The target was a DUF4142 domain-containing protein from Dyadobacter.

Target sequence: MRGYLFLLLIALFFSGTGCDKDNTTDPAVIGELDKQFLLSAADDALFQVNAGQLAASGTTQKNIQDYGEEMTKDNTQAGQELQKLAGDRQVELPTTLSDERQQQLDSLAMQKSEGLDTLYLNQMIAIQERVVHMMEIEGASGKDPELKQWAEDRLPVVREFEERVKAMRE

Starting minibinder sequence: SMTKPELRRLLREYRRSHRMVVVALRDLRAEVAGDGEAQKAAAPQIMLLEEAVERLGRKIVETYQALLAA

This is the structural model for those sequences.
């Protein structure tokens, strides 16, 4: 069993918004975009921790191993922050990966050393692009000020990670 | 709900993936057999492959049962 505990629970209550002409000003109300952000960001963080651990031990190039170690460390911290943000908002985060992220991790685990380098880089490029986009959307369109700020603060860090991983594949 | 053709496609995909992870696990275990340091280095990969074998086995059974019920 992995020693990392990420709790993910998808609570989709789109029909429960009930704000046809909402005149209330409740700044504590988390929006649906904010909830989807928490769930998706936690899923991506959990994947990057697991994939990073595999890359650190199983890839052949030092720069890829070091990137994997950094992704593990950074996303472990981000996952803990997301856990607190979700808990404060009564959103439970699942402890298991989504089907899509799990399938990606299975594909990595099947690779021999040479193939692992290439597949890890390709998956991480795609994931960093998605994570950057997700941070941009939450920052621009989220309703929860603390989640928006978290995404805005995160954005430059993940942009740097994206640039670095793309440079490795050259 | 999924149609019979969709369930058949999904079943084929799970069976293919299951065979691939079974082969990968067998090959990795053979590669590191008798080498304690290699076994330690491969432990995370072996654990992930073992979990995948079990999970995909469950998916195959579930998908086949859904196909019979469709």

All structures were predicted, and the effect of each edit was judged by comparing computed interface scores, so nothing here was measured.

## Design 1: positions 45 and 49

With methionine in place of Gln45 and tryptophan in place of Leu49, both in the binder's second helix, the first design scored below the starting sequence. The edits exchanged a polar amide for a hydrophobic chain and a leucine for a much larger ring. Neither binder could be placed reliably on the target, so no contact could account for the difference. The starting sequence remained the current lead.

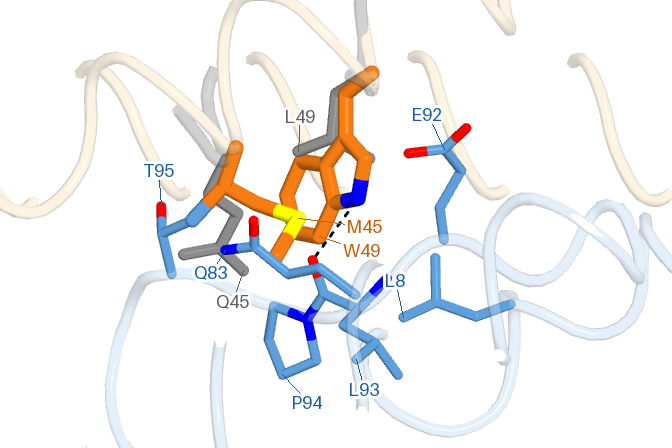
Methionine in place of Gln45 and tryptophan in place of Leu49, with the old binder laid onto the new pose, old side chains in gray, new ones in orange, and target residues including Leu8, Gln83 and Leu93 in blue. The close-ups each come from a single predicted structure, whose polar contacts are dashed; the text follows the consensus of the predictions, so the two can differ.

## Design 2: positions 49 and 52

Tyrosine in place of Leu49, together with leucine in place of Ala52, gave a poorer predicted binder than the starting sequence. Both edits added bulk to the second helix, about one turn apart. The binding mode was still uncertain, which left the decline without a structural explanation, and neither edit was kept.

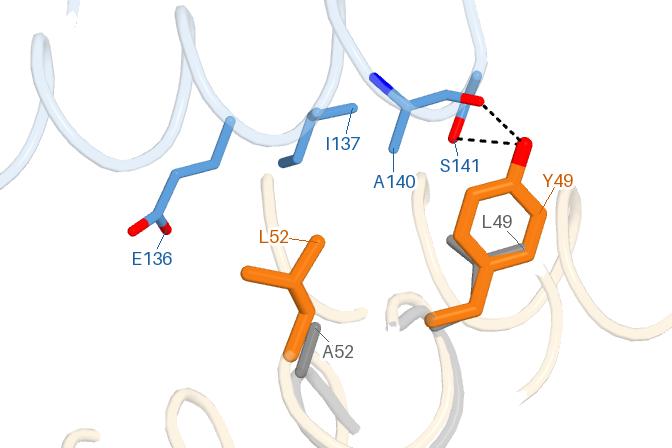
Tyrosine in place of Leu49 and leucine in place of Ala52, with the old binder overlaid on the new pose beside target Glu136, Ile137, Ala140 and Ser141.

## Design 3: position 17

The third design carried arginine in place of Ser17, in the binder's first helix, and scored far above the starting sequence. For the first time the prediction settled on a well-defined complex, in which Arg17 lay against target Gln103 and formed a hydrogen bond with it. Arginine reaches much farther than serine and ends in a group rich in hydrogen-bond donors, so it may have supplied an anchor that helped fix the binder's orientation. This design became the current lead.

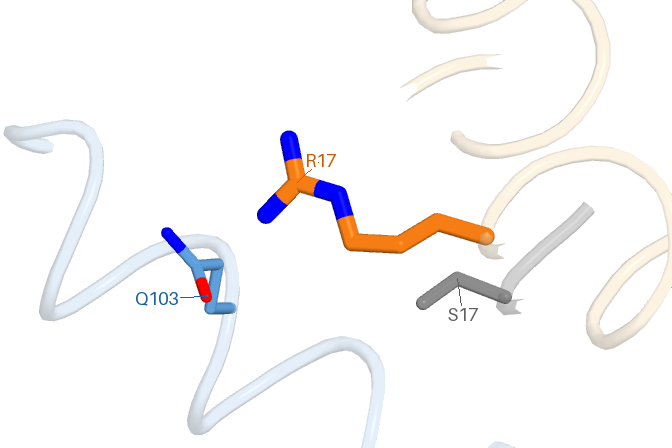
Arginine in place of Ser17, shown with target Gln103.

## Design 4: positions 20 and 48

Histidine in place of Met20, in the first helix, and arginine in place of Leu48, in the second, made a far poorer predicted binder. In the current lead, Met20 had rested on target Met110, while Leu48 had sat among target Leu54, Leu105 and Ala109. After the edits, the binder no longer had a dependable placement. Putting polar or charged groups against these nonpolar side chains was probably costly, although the two edits were not tested separately. Both were discarded.

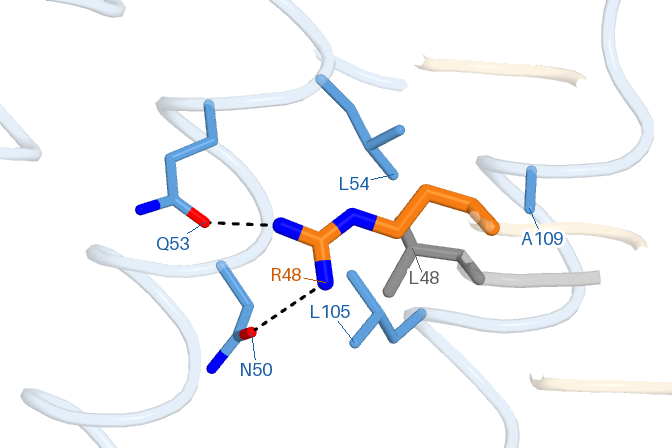
Arginine in place of Leu48, with target Asn50, Gln53, Leu54, Leu105 and Ala109.

## Design 5: position 44

Valine in place of Pro44, in the second helix, produced a better predicted binder. The proline had only grazed target Ser57, whereas the valine packed against target Gln53 and Leu54. Its branched, nonpolar side chain appeared to extend the hydrophobic contact already made by binder Leu48. Removing proline also restores a backbone amide hydrogen, which may have steadied the helix. The design, now carrying Arg17 and Val44, became the current lead.

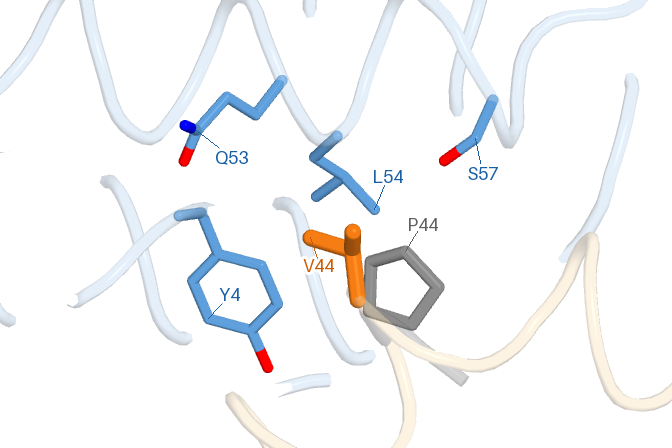
Valine in place of Pro44, with target Tyr4, Gln53, Leu54 and Ser57.

## Design 6: position 47

A design with valine in place of Met47, in the second helix, scored about level with the current lead. The methionine had touched Met1 at the very start of the target chain, and the shorter valine found no consistent partner. Since that contact was lost at no evident cost, it probably contributed little. Met47 was retained.

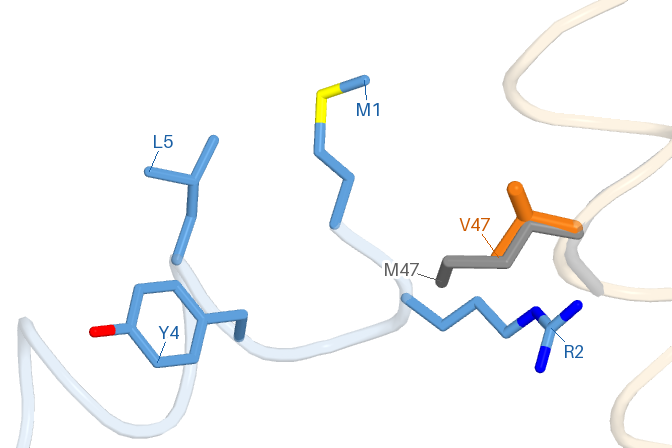
Valine in place of Met47, with target Met1, Arg2, Tyr4 and Leu5.

## Design 7: position 55

With histidine in place of Arg55, farther along the second helix, the design scored below the current lead. Arg55 had lain against target Gln102 and formed a salt bridge with target Asp106. Histidine preserved the Gln102 contact but offered Asp106 only a hydrogen bond. Because histidine is shorter and mostly uncharged at neutral pH, the result suggested that the charge pairing mattered. The edit was dropped.

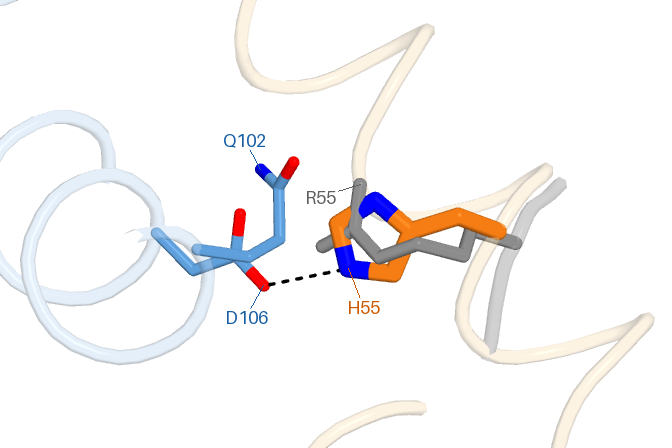
Histidine in place of Arg55, with target Gln102 and Asp106.

## Design 8: positions 14 and 41

This design combined histidine in place of Tyr14, in the first helix, with lysine in place of Ala41, in the second, and it scored above the current lead. The contacts did not explain the gain. Neither tyrosine nor histidine at position 14 engaged the target consistently, and Lys41 merely brushed target Ser57, as the alanine had. Neither edit could be credited alone, and both joined Arg17 and Val44 in what was now the current lead.

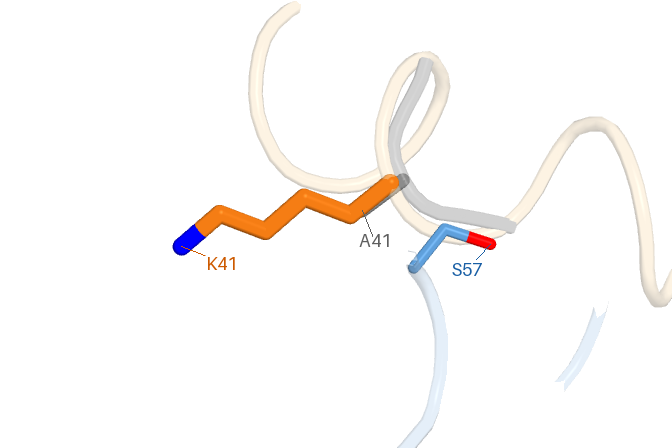
Lysine in place of Ala41, shown with target Ser57.

## Design 9: position 47

Arginine in place of Met47 left predicted binding essentially unchanged. In the current lead this second-helix methionine no longer had a regular partner on the target, whereas the arginine formed a hydrogen bond with target Gln53. Such a bond may be worth little at the edge of an interface, where water competes for both groups. Taken with the earlier valine, the result suggested a tolerant position, and the edit was not adopted.

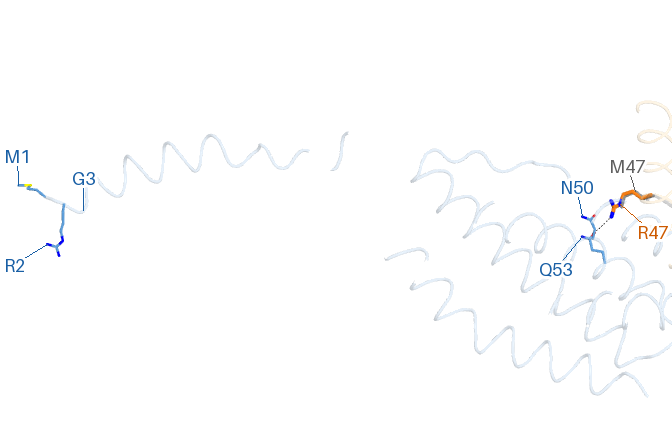
Arginine in place of Met47, with target residues including Met1, Asn50 and Gln53.

## Design 10: position 21

The design with alanine in place of Val21, in the first helix, was neither a better nor a poorer predicted binder. Valine had pressed against target Met110, which the smaller alanine scarcely reached. Elsewhere, binder Asp27 gained a salt bridge with target Lys112. The new pair may have offset the lost packing, or the other binder residues around Met110 may have been sufficient. The current lead kept Val21.

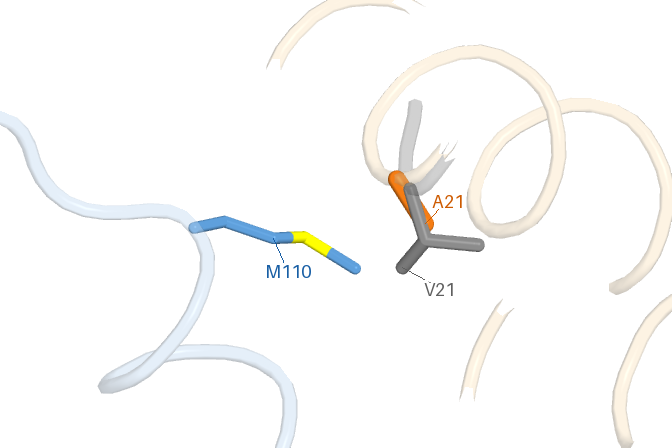
Alanine in place of Val21, shown with target Met110.

## Design 11: position 55

Tyrosine in place of Arg55 yielded a poorer predicted binder than the current lead. The ring still lay against target Gln102, and the tyrosine made a hydrogen bond with target Asp99, but the salt bridge to target Asp106 was gone. In addition, binder Ala52 came to rest on Asp106, while binder Ala24 lost its contact with target Met110. As with histidine, a hydrogen bond seemed an inadequate substitute for a positive charge beside this acidic part of the target. Arg55 stayed.

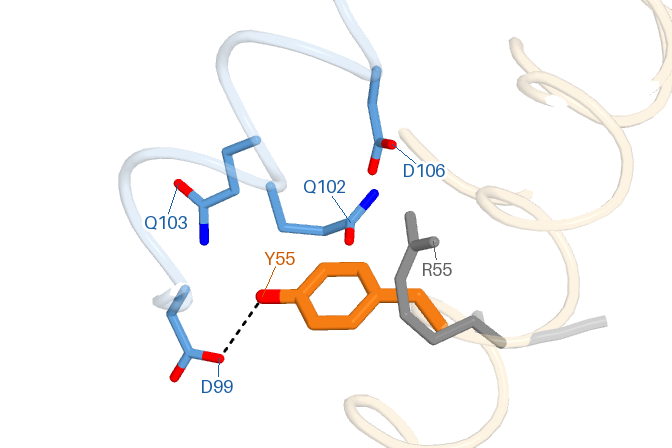
Tyrosine in place of Arg55, with target Asp99, Gln102, Gln103 and Asp106.

## Design 12: positions 45 and 52

With tryptophan in place of Gln45 and asparagine in place of Ala52, both in the second helix, the design scored far below the current lead. Gln45 had fitted against target Leu54 and Ala109 while hydrogen bonding to the backbone of target Ala109 and Gln111. Ala52 had made only glancing contact with target Asp106.

The edited binder had no trustworthy docked position. Tryptophan is bulky and cannot reproduce the paired donor and acceptor of a glutamine amide, which offered a plausible cause. However, asparagine favors helices less than alanine does and may also have contributed. Neither edit was carried forward.

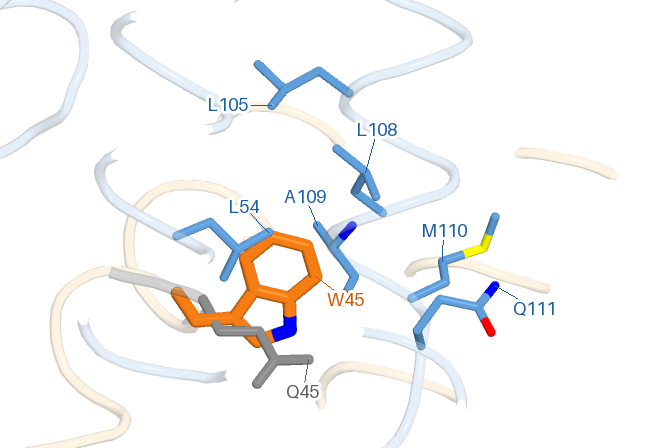
Tryptophan in place of Gln45, with the variant laid onto the earlier design's pose near target residues including Leu54, Ala109, Met110 and Gln111.

## Design 13: position 51

Asparagine in place of Glu51, in the second helix, gave a design on a par with the current lead. Neither side chain made a lasting contact with the target, so the negative charge at this position appeared to matter little to the modelled interface. Glu51 was left as it was.

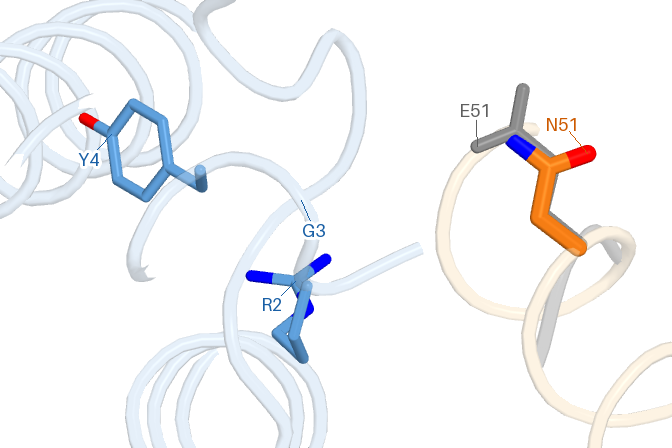
Asparagine in place of Glu51, with target Arg2, Gly3 and Tyr4.

## Design 14: positions 41 and 45

Two second-helix edits, glutamine in place of Lys41 and valine in place of Gln45, resulted in a far poorer predicted binder. Lys41 had only skimmed target Ser57, whereas Gln45 had combined packing against target Leu54 and Ala109 with hydrogen bonds to the target backbone. Once they were replaced, the arrangement of the complex became uncertain.

A valine side chain cannot form hydrogen bonds, so the loss of Gln45 was the likelier cause, consistent with the design that put tryptophan there. This remained an inference, because Gln45 was never edited alone. The current lead was unchanged.

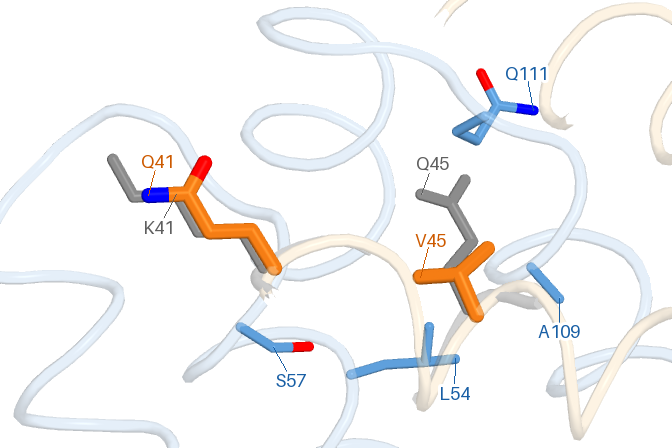
Valine in place of Gln45 and glutamine in place of Lys41, with target Leu54, Ser57, Ala109 and Gln111.

## Design 15: position 59

With asparagine in place of Lys59, late in the second helix, the design scored about the same as the current lead. The lysine had formed a salt bridge with target Asp99, and the shorter, neutral asparagine held no persistent contact. This charge pair therefore seemed dispensable, unlike the one made by binder Arg55, perhaps because it lay nearer the rim of the interface. The edit was not kept.

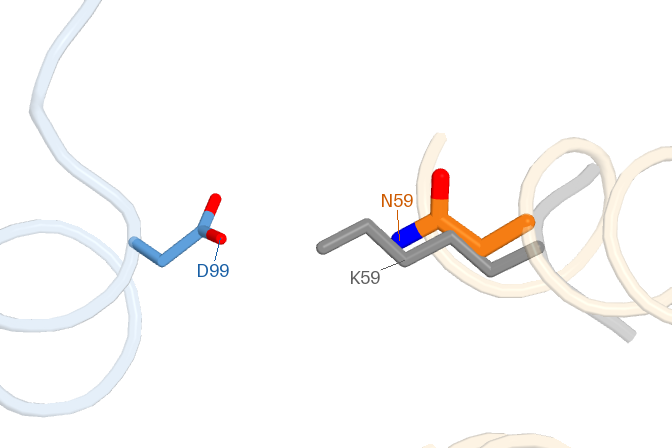
Asparagine in place of Lys59, shown with target Asp99.

## Design 16: position 48

Isoleucine in place of Leu48 made no appreciable difference to predicted binding. From the second helix, leucine had nestled against target Leu54 and Leu105, and isoleucine kept both contacts while also reaching target Ala109. The two residues are similar in size and hydrophobicity, and the patch apparently accepted either shape. The current lead retained Leu48.

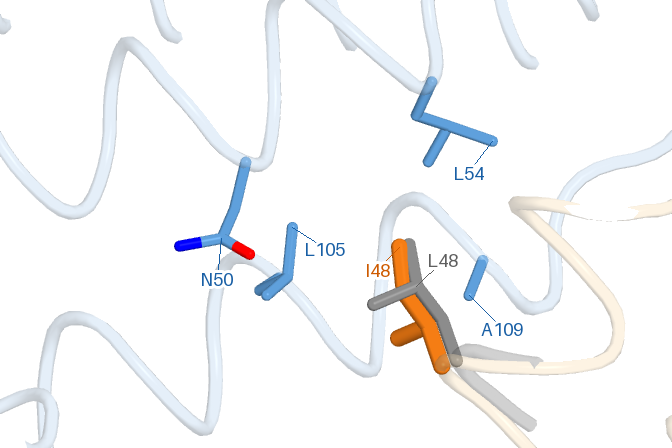
Isoleucine in place of Leu48, with target Asn50, Leu54, Leu105 and Ala109.

## The resulting design and the target's preferences

The best design overall was design 8, which scored far above the starting sequence and had a confidently predicted interface. It carried histidine in place of Tyr14, arginine in place of Ser17, lysine in place of Ala41 and valine in place of Pro44.

Final sequence: SMTKPELRRLLREHRRRHRMVVVALRDLRAEVAGDGEAQKKAAVQIMLLEEAVERLGRKIVETYQALLAA

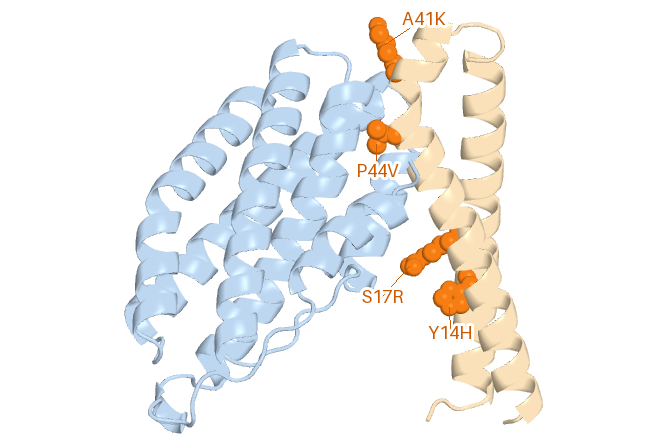
The whole final complex, with the target in pale blue, the binder in pale orange and the side chains that differ from the start as orange spheres.

The predictions favored a binder whose two helices covered the target's nonpolar patch of Leu54, Leu105, Ala109 and Met110 with small or medium hydrophobic side chains. On the first helix, Met20, Val21 and Ala24 gathered around target Met110. On the second, Val44 met target Gln53 and Leu54, Leu48 met Leu54 and Leu105, and Leu49 met Ala109 and Met110. Valine was preferred to proline at position 44, and either leucine or isoleucine served at position 48.

Around this patch, the predictions favored long polar side chains matched to particular target groups: arginine at binder position 17 for Gln103, arginine at 55 for Gln102 and Asp106, and probably glutamine at 45 for the backbone of Ala109 and Gln111. Binder positions 21, 47, 51 and 59 tolerated the edits tried, even where a contact was gained or lost. The changes to avoid, as far as the predictions showed, were a neutral ring at position 55 and, on the less direct evidence of paired edits, hydrophobic replacements for Gln45 and polar or charged residues at positions 20 and 48.